# A minibinder against a bacterial DNA repair methyltransferase

The starting design is a helical minibinder of 66 residues, modelled against a bacterial methylated-DNA--protein-cysteine methyltransferase. Every structure and every effect on binding here is computed, not measured.

Target sequence: MIHYRTIDSPIGPLTLAGHGSVLTNLRMLEQTYEPSRTHWTPDPGAFSGAVDQLNAYFAGELTEFDVELDLRGTDFQQRVWKALLTIPYGETRSYGEIADQIGAPGAARAVGLANGHNPIAIIVPCHRVIGASGKLTGYGGGINRKRALLELEKSRAPADLTLFD

Starting binder: MKEELLRKVEKARSKFSEEDYQRAVAIIEKYGDLEMGYKFFRALMRAAYKPKAFLQKAEIVAELLQ

Modelled complex:
């Protein structure tokens, strides 16, 4: 059974969906590729851990999510989404760099399409993938939201991290 | 290349469970001298906060390099 909860955020309402504490979706208002919600049941108390982390992220207080994810898609989509998870907070990659990382050199447009089908926005950081020239190209939640997320991450990127220093 | 990464993991050993530490070492031993492995492990280390999260992402890097 898929439970869902909608919360407010600085970039508008966010809808979380999943089972137990495991997320299958995180969606922005009017995002492209909207899934069917026919089997989703409202649960305003769900995902409290992920919600706390999202609030901390928007406050500039969290750079690394610790949320269990259930990413479902084609093998190619999953390779792209997994590569996104390796992009550090405050950094970006080009679509071509992601294509290279997943062993599909030359597949930048296919990477862009898979990037746009990302089911779990923000936590799977599709906003961190940009054009090779540094230009922001499409984003399922709109370019303004993509810019806002990137600007937040630039202003709060830490110089030192406690784990490896 | 990989020796630098291994020294960083070793210095952080007390922050890992022994099982997770040994898995992190094994991943870096196997992939840390590959140019893309080294590049991505270094990138993960720049932003690592929690040992489990680092290990999960390092496993992803390893999976994608296979």
């Amino acid at each position: 059974m898929i439970h869902y909860r909608t919360i407010d955020s600085p970039i508008g309402p966010l809808t979380l969906a999943g089972h137990g504490s495991v997320l299958t979706n995180l969606r922005m208002l009017e995002q492209t590729y909207e899934p069917s919600r026919t089997h989703w049941t409202p649960d305003p108390g769900a995902f409290s851990g992920a919600v706390d982390q999202l609030n901390a992220y928007f406050a500039g207080e969290l750079t690394e999510f610790d949320v269990e994810l259930d990413l479902r898609g084609t093998d190619f989509q999953q390779r792209v989404w997994k590569a996104l998870l390796t992009i550090p907070y405050g950094e970006t990659r080009s679509y071509g760099e992601i294509a290279d990382q997943i062993g599909a050199p030359g597949a930048a447009r296919a990477v862009g399409l898979a990037n746009g089908h990302n089911p779990i926005a923000i936590i799977v950081p599709c906003h961190r993938v940009i054009g090779a020239s540094g230009k922001l190209t499409g984003y399922g939640g709109g370019i303004n939201r993509k810019r806002a997320l990137l600007e937040l991450e630039k202003s709060r990127a830490p110089a030192d991290l406690t784990l490896f220093d | 290349m990989k020796e630098e990464l291994l020294r960083k993991v070793e210095k952080a050993r007390s922050k890992f469970s022994e099982e997770d530490y040994q898995r992190a070492v094994a991943i870096i031993e196997k992939y840390g001298d590959l140019e893309m492995g080294y590049k991505f492990f270094r990138a993960l280390m720049r932003a690592a906060y929690k040992p489990k999260a680092f290990l999960q992402k390092a496993e992803i890097v390893a999976e994608l390099l296979q």

The binder's third and fourth helices lie across a target surface that includes Lys82, Thr86, Pro88 and Gln101. The loop joining these helices meets the target's Glu64, while several binder side chains gather around Leu163 and Phe164 in the target's tail.

## The connecting loop and its flanking helices

Binder Met45 rests on the target's Phe164, and binder Tyr49 on its Glu64. What happens with isoleucine in place of Met45 and phenylalanine in place of Tyr49? Predicted affinity is about the same, so the start remains the running best. Ile45 keeps the Phe164 contact, while Phe49 trades Glu64 for the target's Pro158 and Thr162.

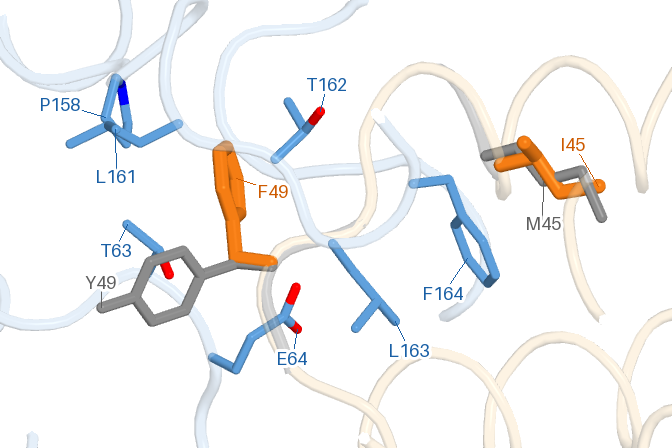
Isoleucine in place of Met45 and phenylalanine in place of Tyr49, with old side chains gray, new ones orange, and target residues including Glu64 and Phe164 blue. Here and below, any dashes link polar atoms that lie close in one sampled model; the text goes by what most predictions agree on, which may be fewer bonds.

Does leucine in place of Ile60 matter, where the fourth helix presses on the target's Lys82, Leu85 and Thr86? It is predicted to weaken binding. Leucine reaches the same residues, so the contacts offer no explanation, though its different branching may fit less well.

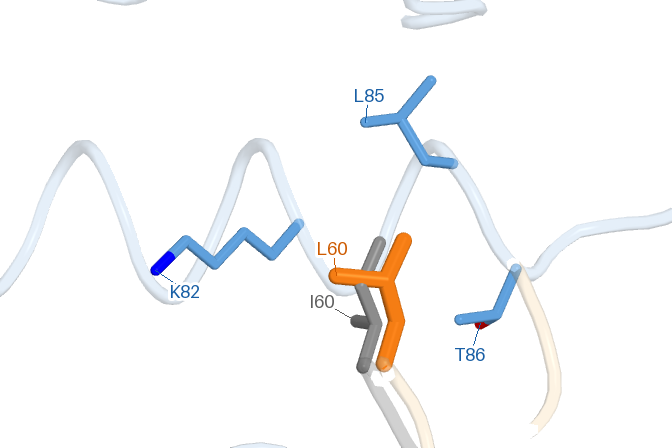
Leucine in place of Ile60, beside target Lys82, Leu85 and Thr86.

What about phenylalanine in place of Ala47, which touches the target's Pro88, together with leucine in place of Pro51, which touches its Leu163? The calculation disfavors the pair. Phe47 adds contact with target Glu91, but Leu51 only grazes Leu163, and binder Phe16 loses that residue too. Looser packing around the tail may be the cost.

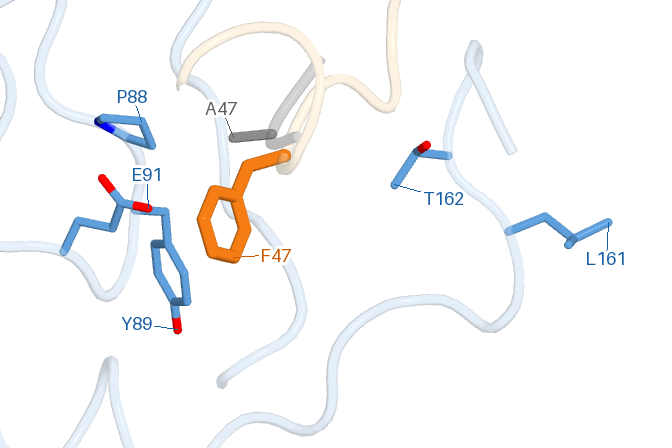
Phenylalanine in place of Ala47, near target Pro88 and Glu91.

Near the binder's end, Leu64 lies against the target's Arg79, Ala83 and Gln101. How does lysine in place of Leu64 fare? This variant is expected to be a far weaker binder. It cannot be placed reliably on the target, so repulsion from the target's Arg79 and Lys82 is only a guess.

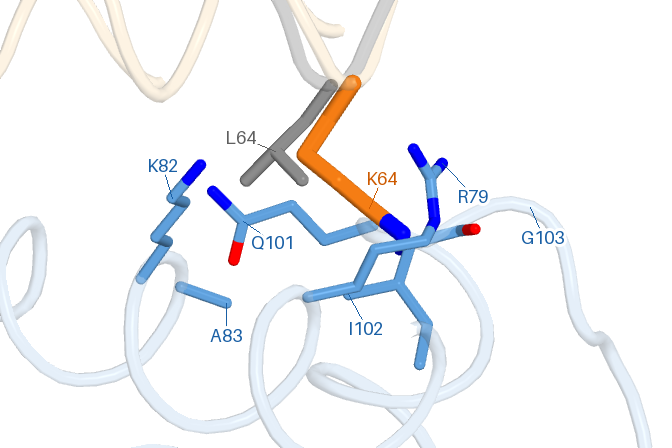
Lysine in place of Leu64, overlaid on the earlier pose near target Arg79 and Lys82.

Back in the loop, what comes of serine in place of Ala48, which touches the target's Leu163 and Phe164, and arginine in place of Tyr49, which meets its Glu64? Predicted affinity is higher, and this becomes the running best. Ser48 makes a backbone-to-backbone hydrogen bond with Leu163, Arg49 keeps the backbone bond to Glu64, and binder Lys39 gains a salt bridge to target Glu97. The loop may sit better, though neither substitution can be credited alone.

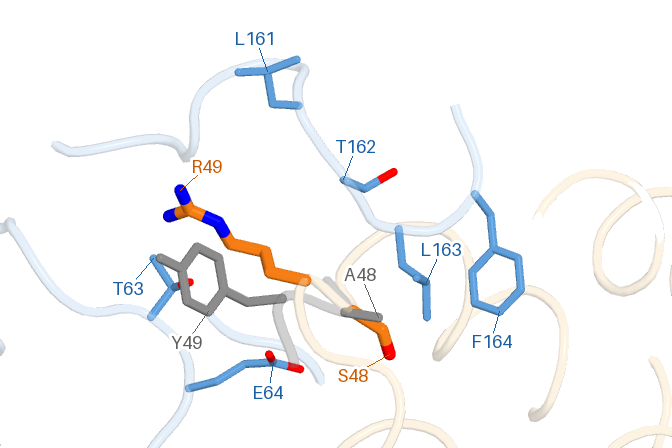
Serine in place of Ala48 and arginine in place of Tyr49, with target Glu64, Leu163 and Phe164.

## The target's tail and the charged contacts

Binder Phe16 and Phe54 both nestle against the target's Leu163 and Phe164. What follows from methionine in place of Phe16 and tryptophan in place of Phe54? Together they are predicted to weaken binding. Met16 scarcely reaches Leu163 and Trp54 holds only Phe164, which suggests that the two phenylalanines enclose the tail better.

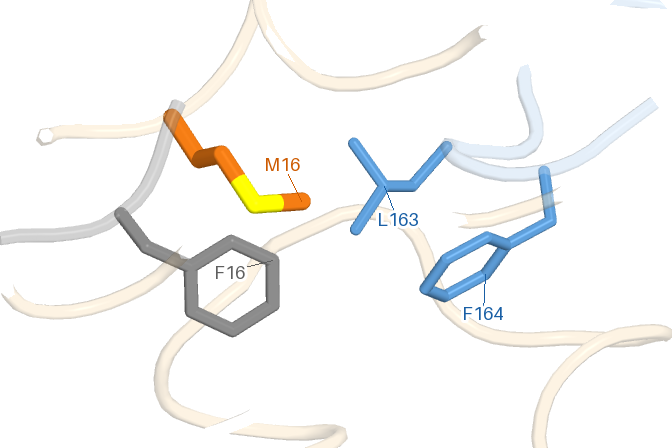
Methionine in place of Phe16, beside target Leu163 and Phe164.

Binder Lys50 bonds to the target's Glu64 through its backbone. Does aspartate in place of Lys50 make a difference? Predicted affinity is far lower. The bond disappears, and Asp50 merely brushes target Leu163. The target's acidic Glu64 and Asp66 probably repel the new negative charge.

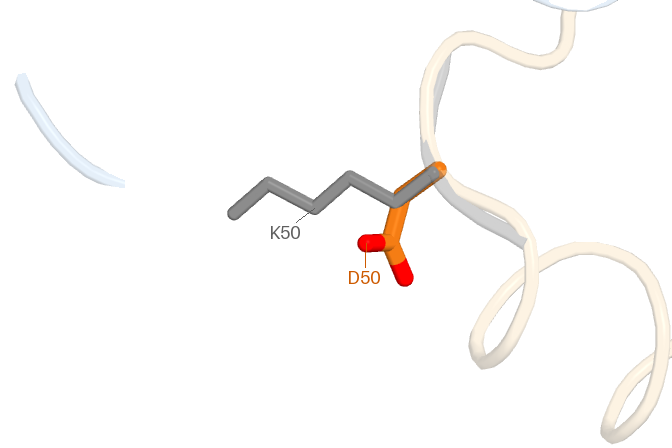
Aspartate in place of Lys50, with the old binder overlaid on the new pose.

What of alanine in place of Phe16, which contacts the tail, with aspartate in place of Leu64, which contacts the target's Arg79, Ala83, Gln101 and Ile102? Predicted affinity hardly moves, and the running best stands. The binder shifts, Ala16 has no lasting contact, and Asp64 forms a salt bridge with target Lys82 that may offset the lost packing.

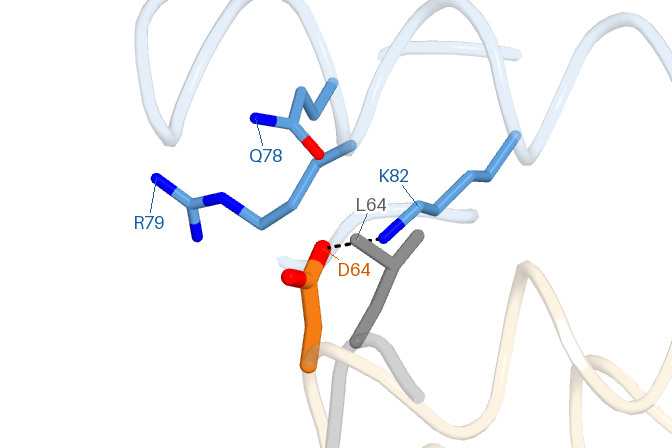
Aspartate in place of Leu64, near target Arg79 and Lys82, with the old binder overlaid.

Binder Ser48 bonds to the backbone of target Leu163 and touches the neighboring Phe164. What does isoleucine in place of Ser48 do? The calculation finds little difference, so serine stays. Ile48 has no stable partner, but in a shifted pose binder Arg42 pairs with target Glu91 and binder Phe40 reaches target Thr86, perhaps in compensation.

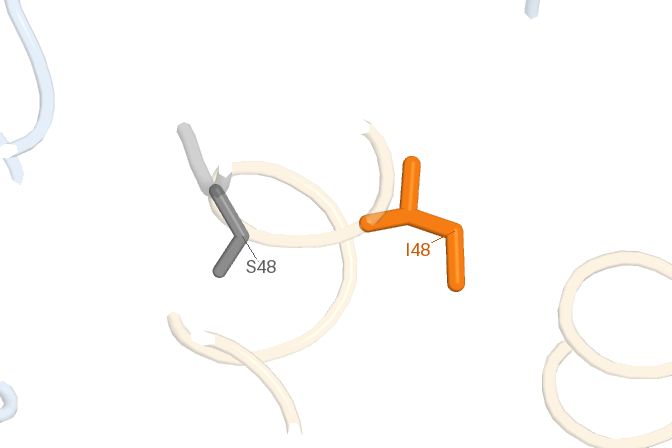
Isoleucine in place of Ser48, with the old binder overlaid on the new pose.

And lysine in place of Glu63, which forms a salt bridge with the target's Lys82? This is predicted to weaken binding greatly. The pose moves, Lys63 finds no steady partner, and binder Ile60 loses target Thr86. Turning an attraction into a repulsion is the likely cause.

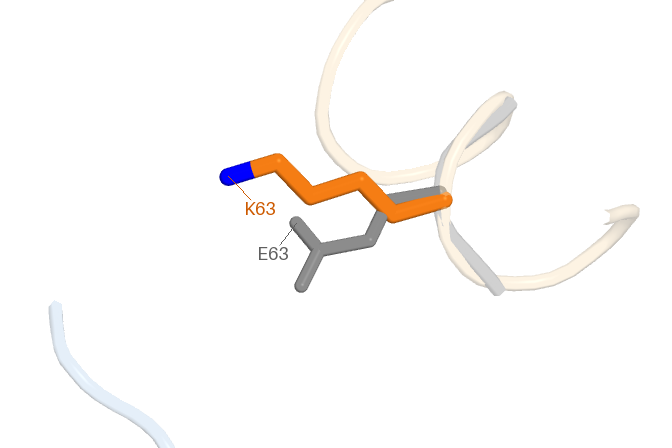
Lysine in place of Glu63, with the old binder overlaid on the new pose.

## The helical face and the target's acidic loop

On the third helix, binder Phe40 leans on the target's Gln101. How does tryptophan in place of Phe40 compare? It is predicted to strengthen binding and is carried into the running best. Trp40 keeps Gln101 and also reaches the target's Thr86, Ile87 and Arg93, so the larger ring probably covers surface that phenylalanine leaves open.

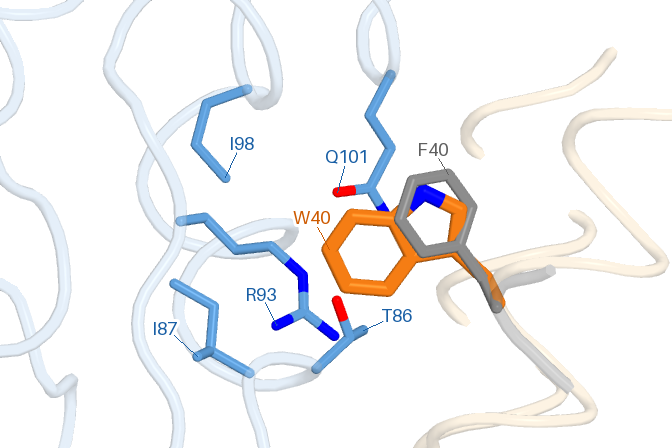
Tryptophan in place of Phe40, among target Thr86, Ile87, Arg93 and Gln101.

Early in the fourth helix, binder Ala53 lightly touches the target's Glu64. What is the effect of valine in place of Ala53? The variant is expected to be a much stronger binder and becomes the running best. Val53 sits against target Glu64 and Asp66, plausibly filling a gap. Binder Lys57 loses its salt bridge to Glu64, but Trp40 gains a hydrogen bond to target Thr86, and Arg49 gains one to the backbone of target Leu161.

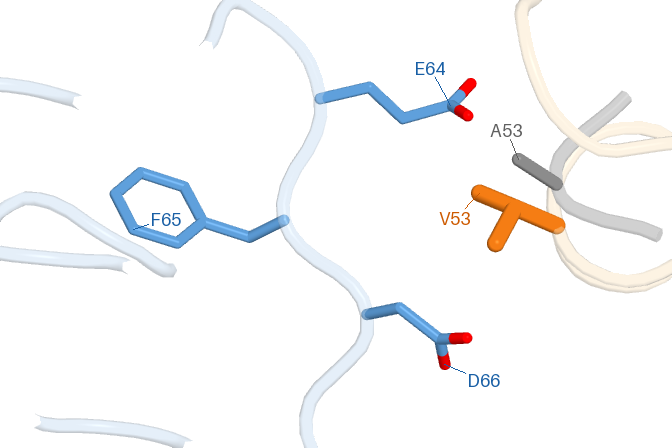
Valine in place of Ala53, beside target Glu64, Phe65 and Asp66.

Binder Ala43 touches the target's Pro88, and Ser48 lies against its tail. What happens with leucine in place of Ala43 and glutamine in place of Ser48? The calculation strongly disfavors them. Leu43 only skims target Arg93, Gln48 keeps the backbone bond but loses the packing, and binder Trp40 parts from target Thr86. Added bulk at either position may prop the surfaces apart.

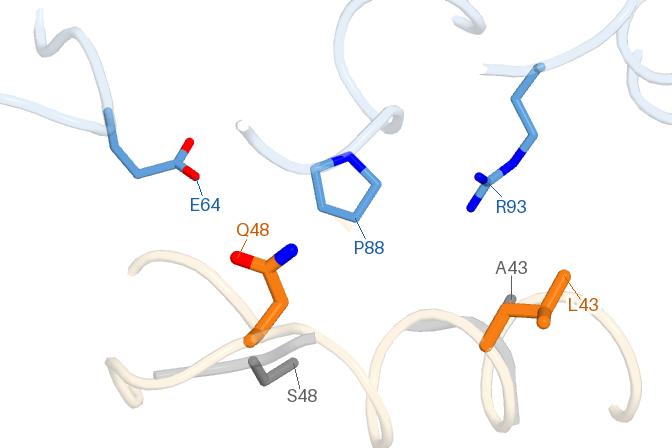
Leucine in place of Ala43 and glutamine in place of Ser48, near target Glu64, Pro88 and Arg93, with the old binder overlaid.

## Around the first and fourth helices

In the first helix, binder Lys8 just reaches the target's Phe164. Does leucine in place of Lys8 change anything? Predicted affinity is lower. Leu8 makes the same marginal contact. The hydrogen bond from binder Trp40 to target Thr86 is lost, but nothing local explains the result.

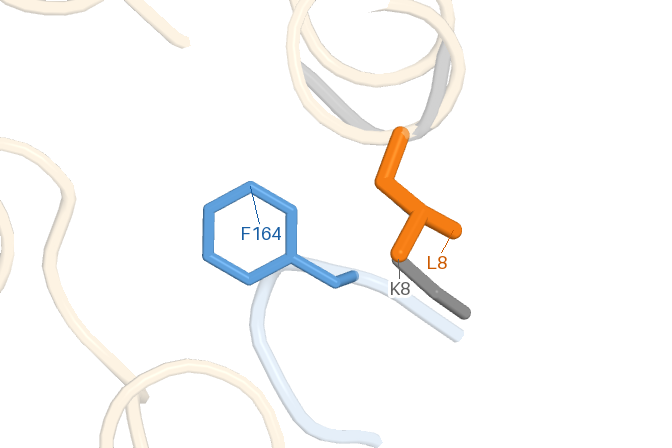
Leucine in place of Lys8, near target Phe164.

What about glycine in place of Phe16, whose ring covers the target's Leu163 and Phe164? A far weaker binder is expected. Gly16 makes no lasting contact, the pose shifts, and binder Ala12 and Lys15 lose their contacts with the tail. Since alanine here is tolerated in an earlier paired variant, glycine's flexibility may matter alongside the missing ring.

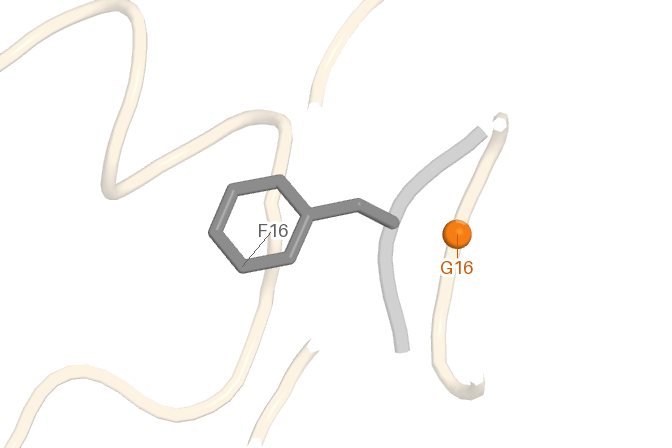
Glycine in place of Phe16, with the old binder overlaid on the new pose.

Binder Ile60 still meets the target's Lys82, Leu85 and Thr86. How does leucine in place of Ile60 fare in the present running best? It is predicted to weaken binding sharply. Leu60 loses Thr86, and binder Trp40 loses its hydrogen bond to that residue. Both leucine variants suggest that the site suits isoleucine's branch close to the backbone.

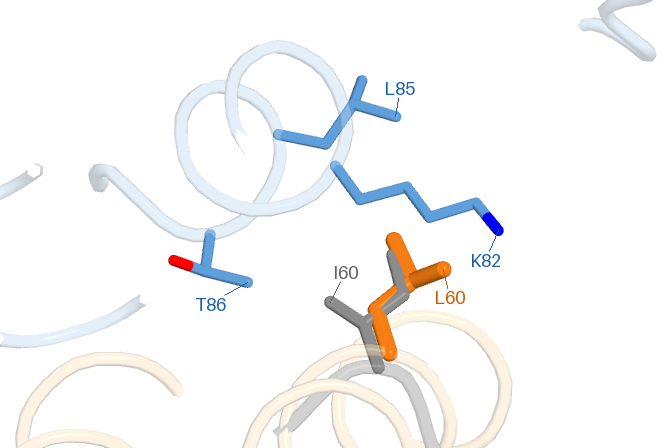
Leucine in place of Ile60, with target Lys82, Leu85 and Thr86.

What does lysine in place of Val53 do, where valine rests on the target's Glu64 and Asp66? Predicted affinity is much lower. Lys53 touches Glu64 and bonds to the backbone of target Phe65, but forms no salt bridge and gives up Asp66. The bonds from binder Trp40 and Arg49 to target Thr86 and Leu161 also go. Compact shape seems to count for more here than opposite charge.

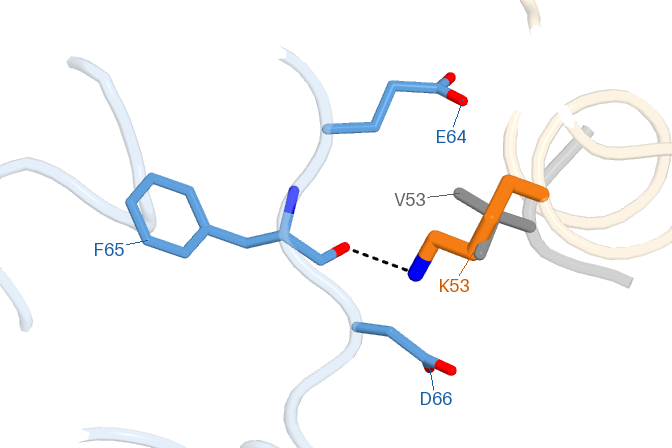
Lysine in place of Val53, beside target Glu64, Phe65 and Asp66.

## The whole interface

The best design overall has serine in place of Ala48, arginine in place of Tyr49, tryptophan in place of Phe40 and valine in place of Ala53. Its interface is modelled with confidence, and its predicted affinity is far higher than that of the start.

Final binder: MKEELLRKVEKARSKFSEEDYQRAVAIIEKYGDLEMGYKWFRALMRASRKPKVFLQKAEIVAELLQ

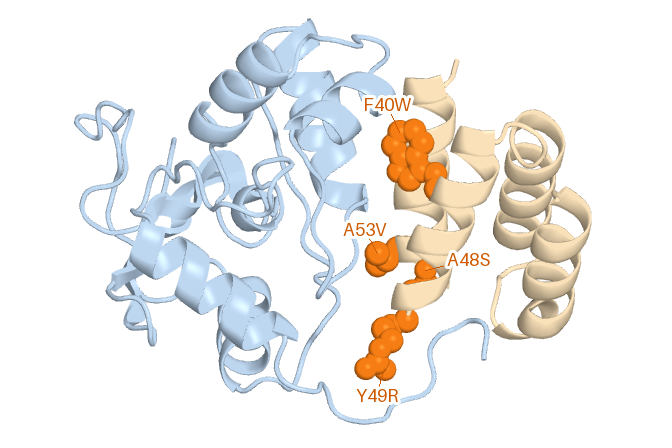
The final complex, with the target pale blue, the binder pale orange and the substituted side chains as orange spheres.

What, then, does this target want? The predictions favor closely fitted nonpolar side chains: valine at binder position 53 against target Glu64 and Asp66, tryptophan at 40 over target Thr86 and Gln101, and isoleucine at 60 beside target Leu85. They favor phenylalanines at 16 and 54 around the target's tail, and a loop of Ser48, Arg49 and Lys50 whose backbone bonds to that tail and to Glu64. Charges are paired in the final model, with binder Arg49, Lys50 and Glu63 meeting target Asp160, Asp66 and Lys82, respectively.

The predictions argue against lysine at binder positions 53, 63 or 64, aspartate at 50, glycine at 16, and leucine at 8 or 60. Extra bulk at 43, 47 or 51 also looks unfavorable, though that evidence comes only from paired substitutions.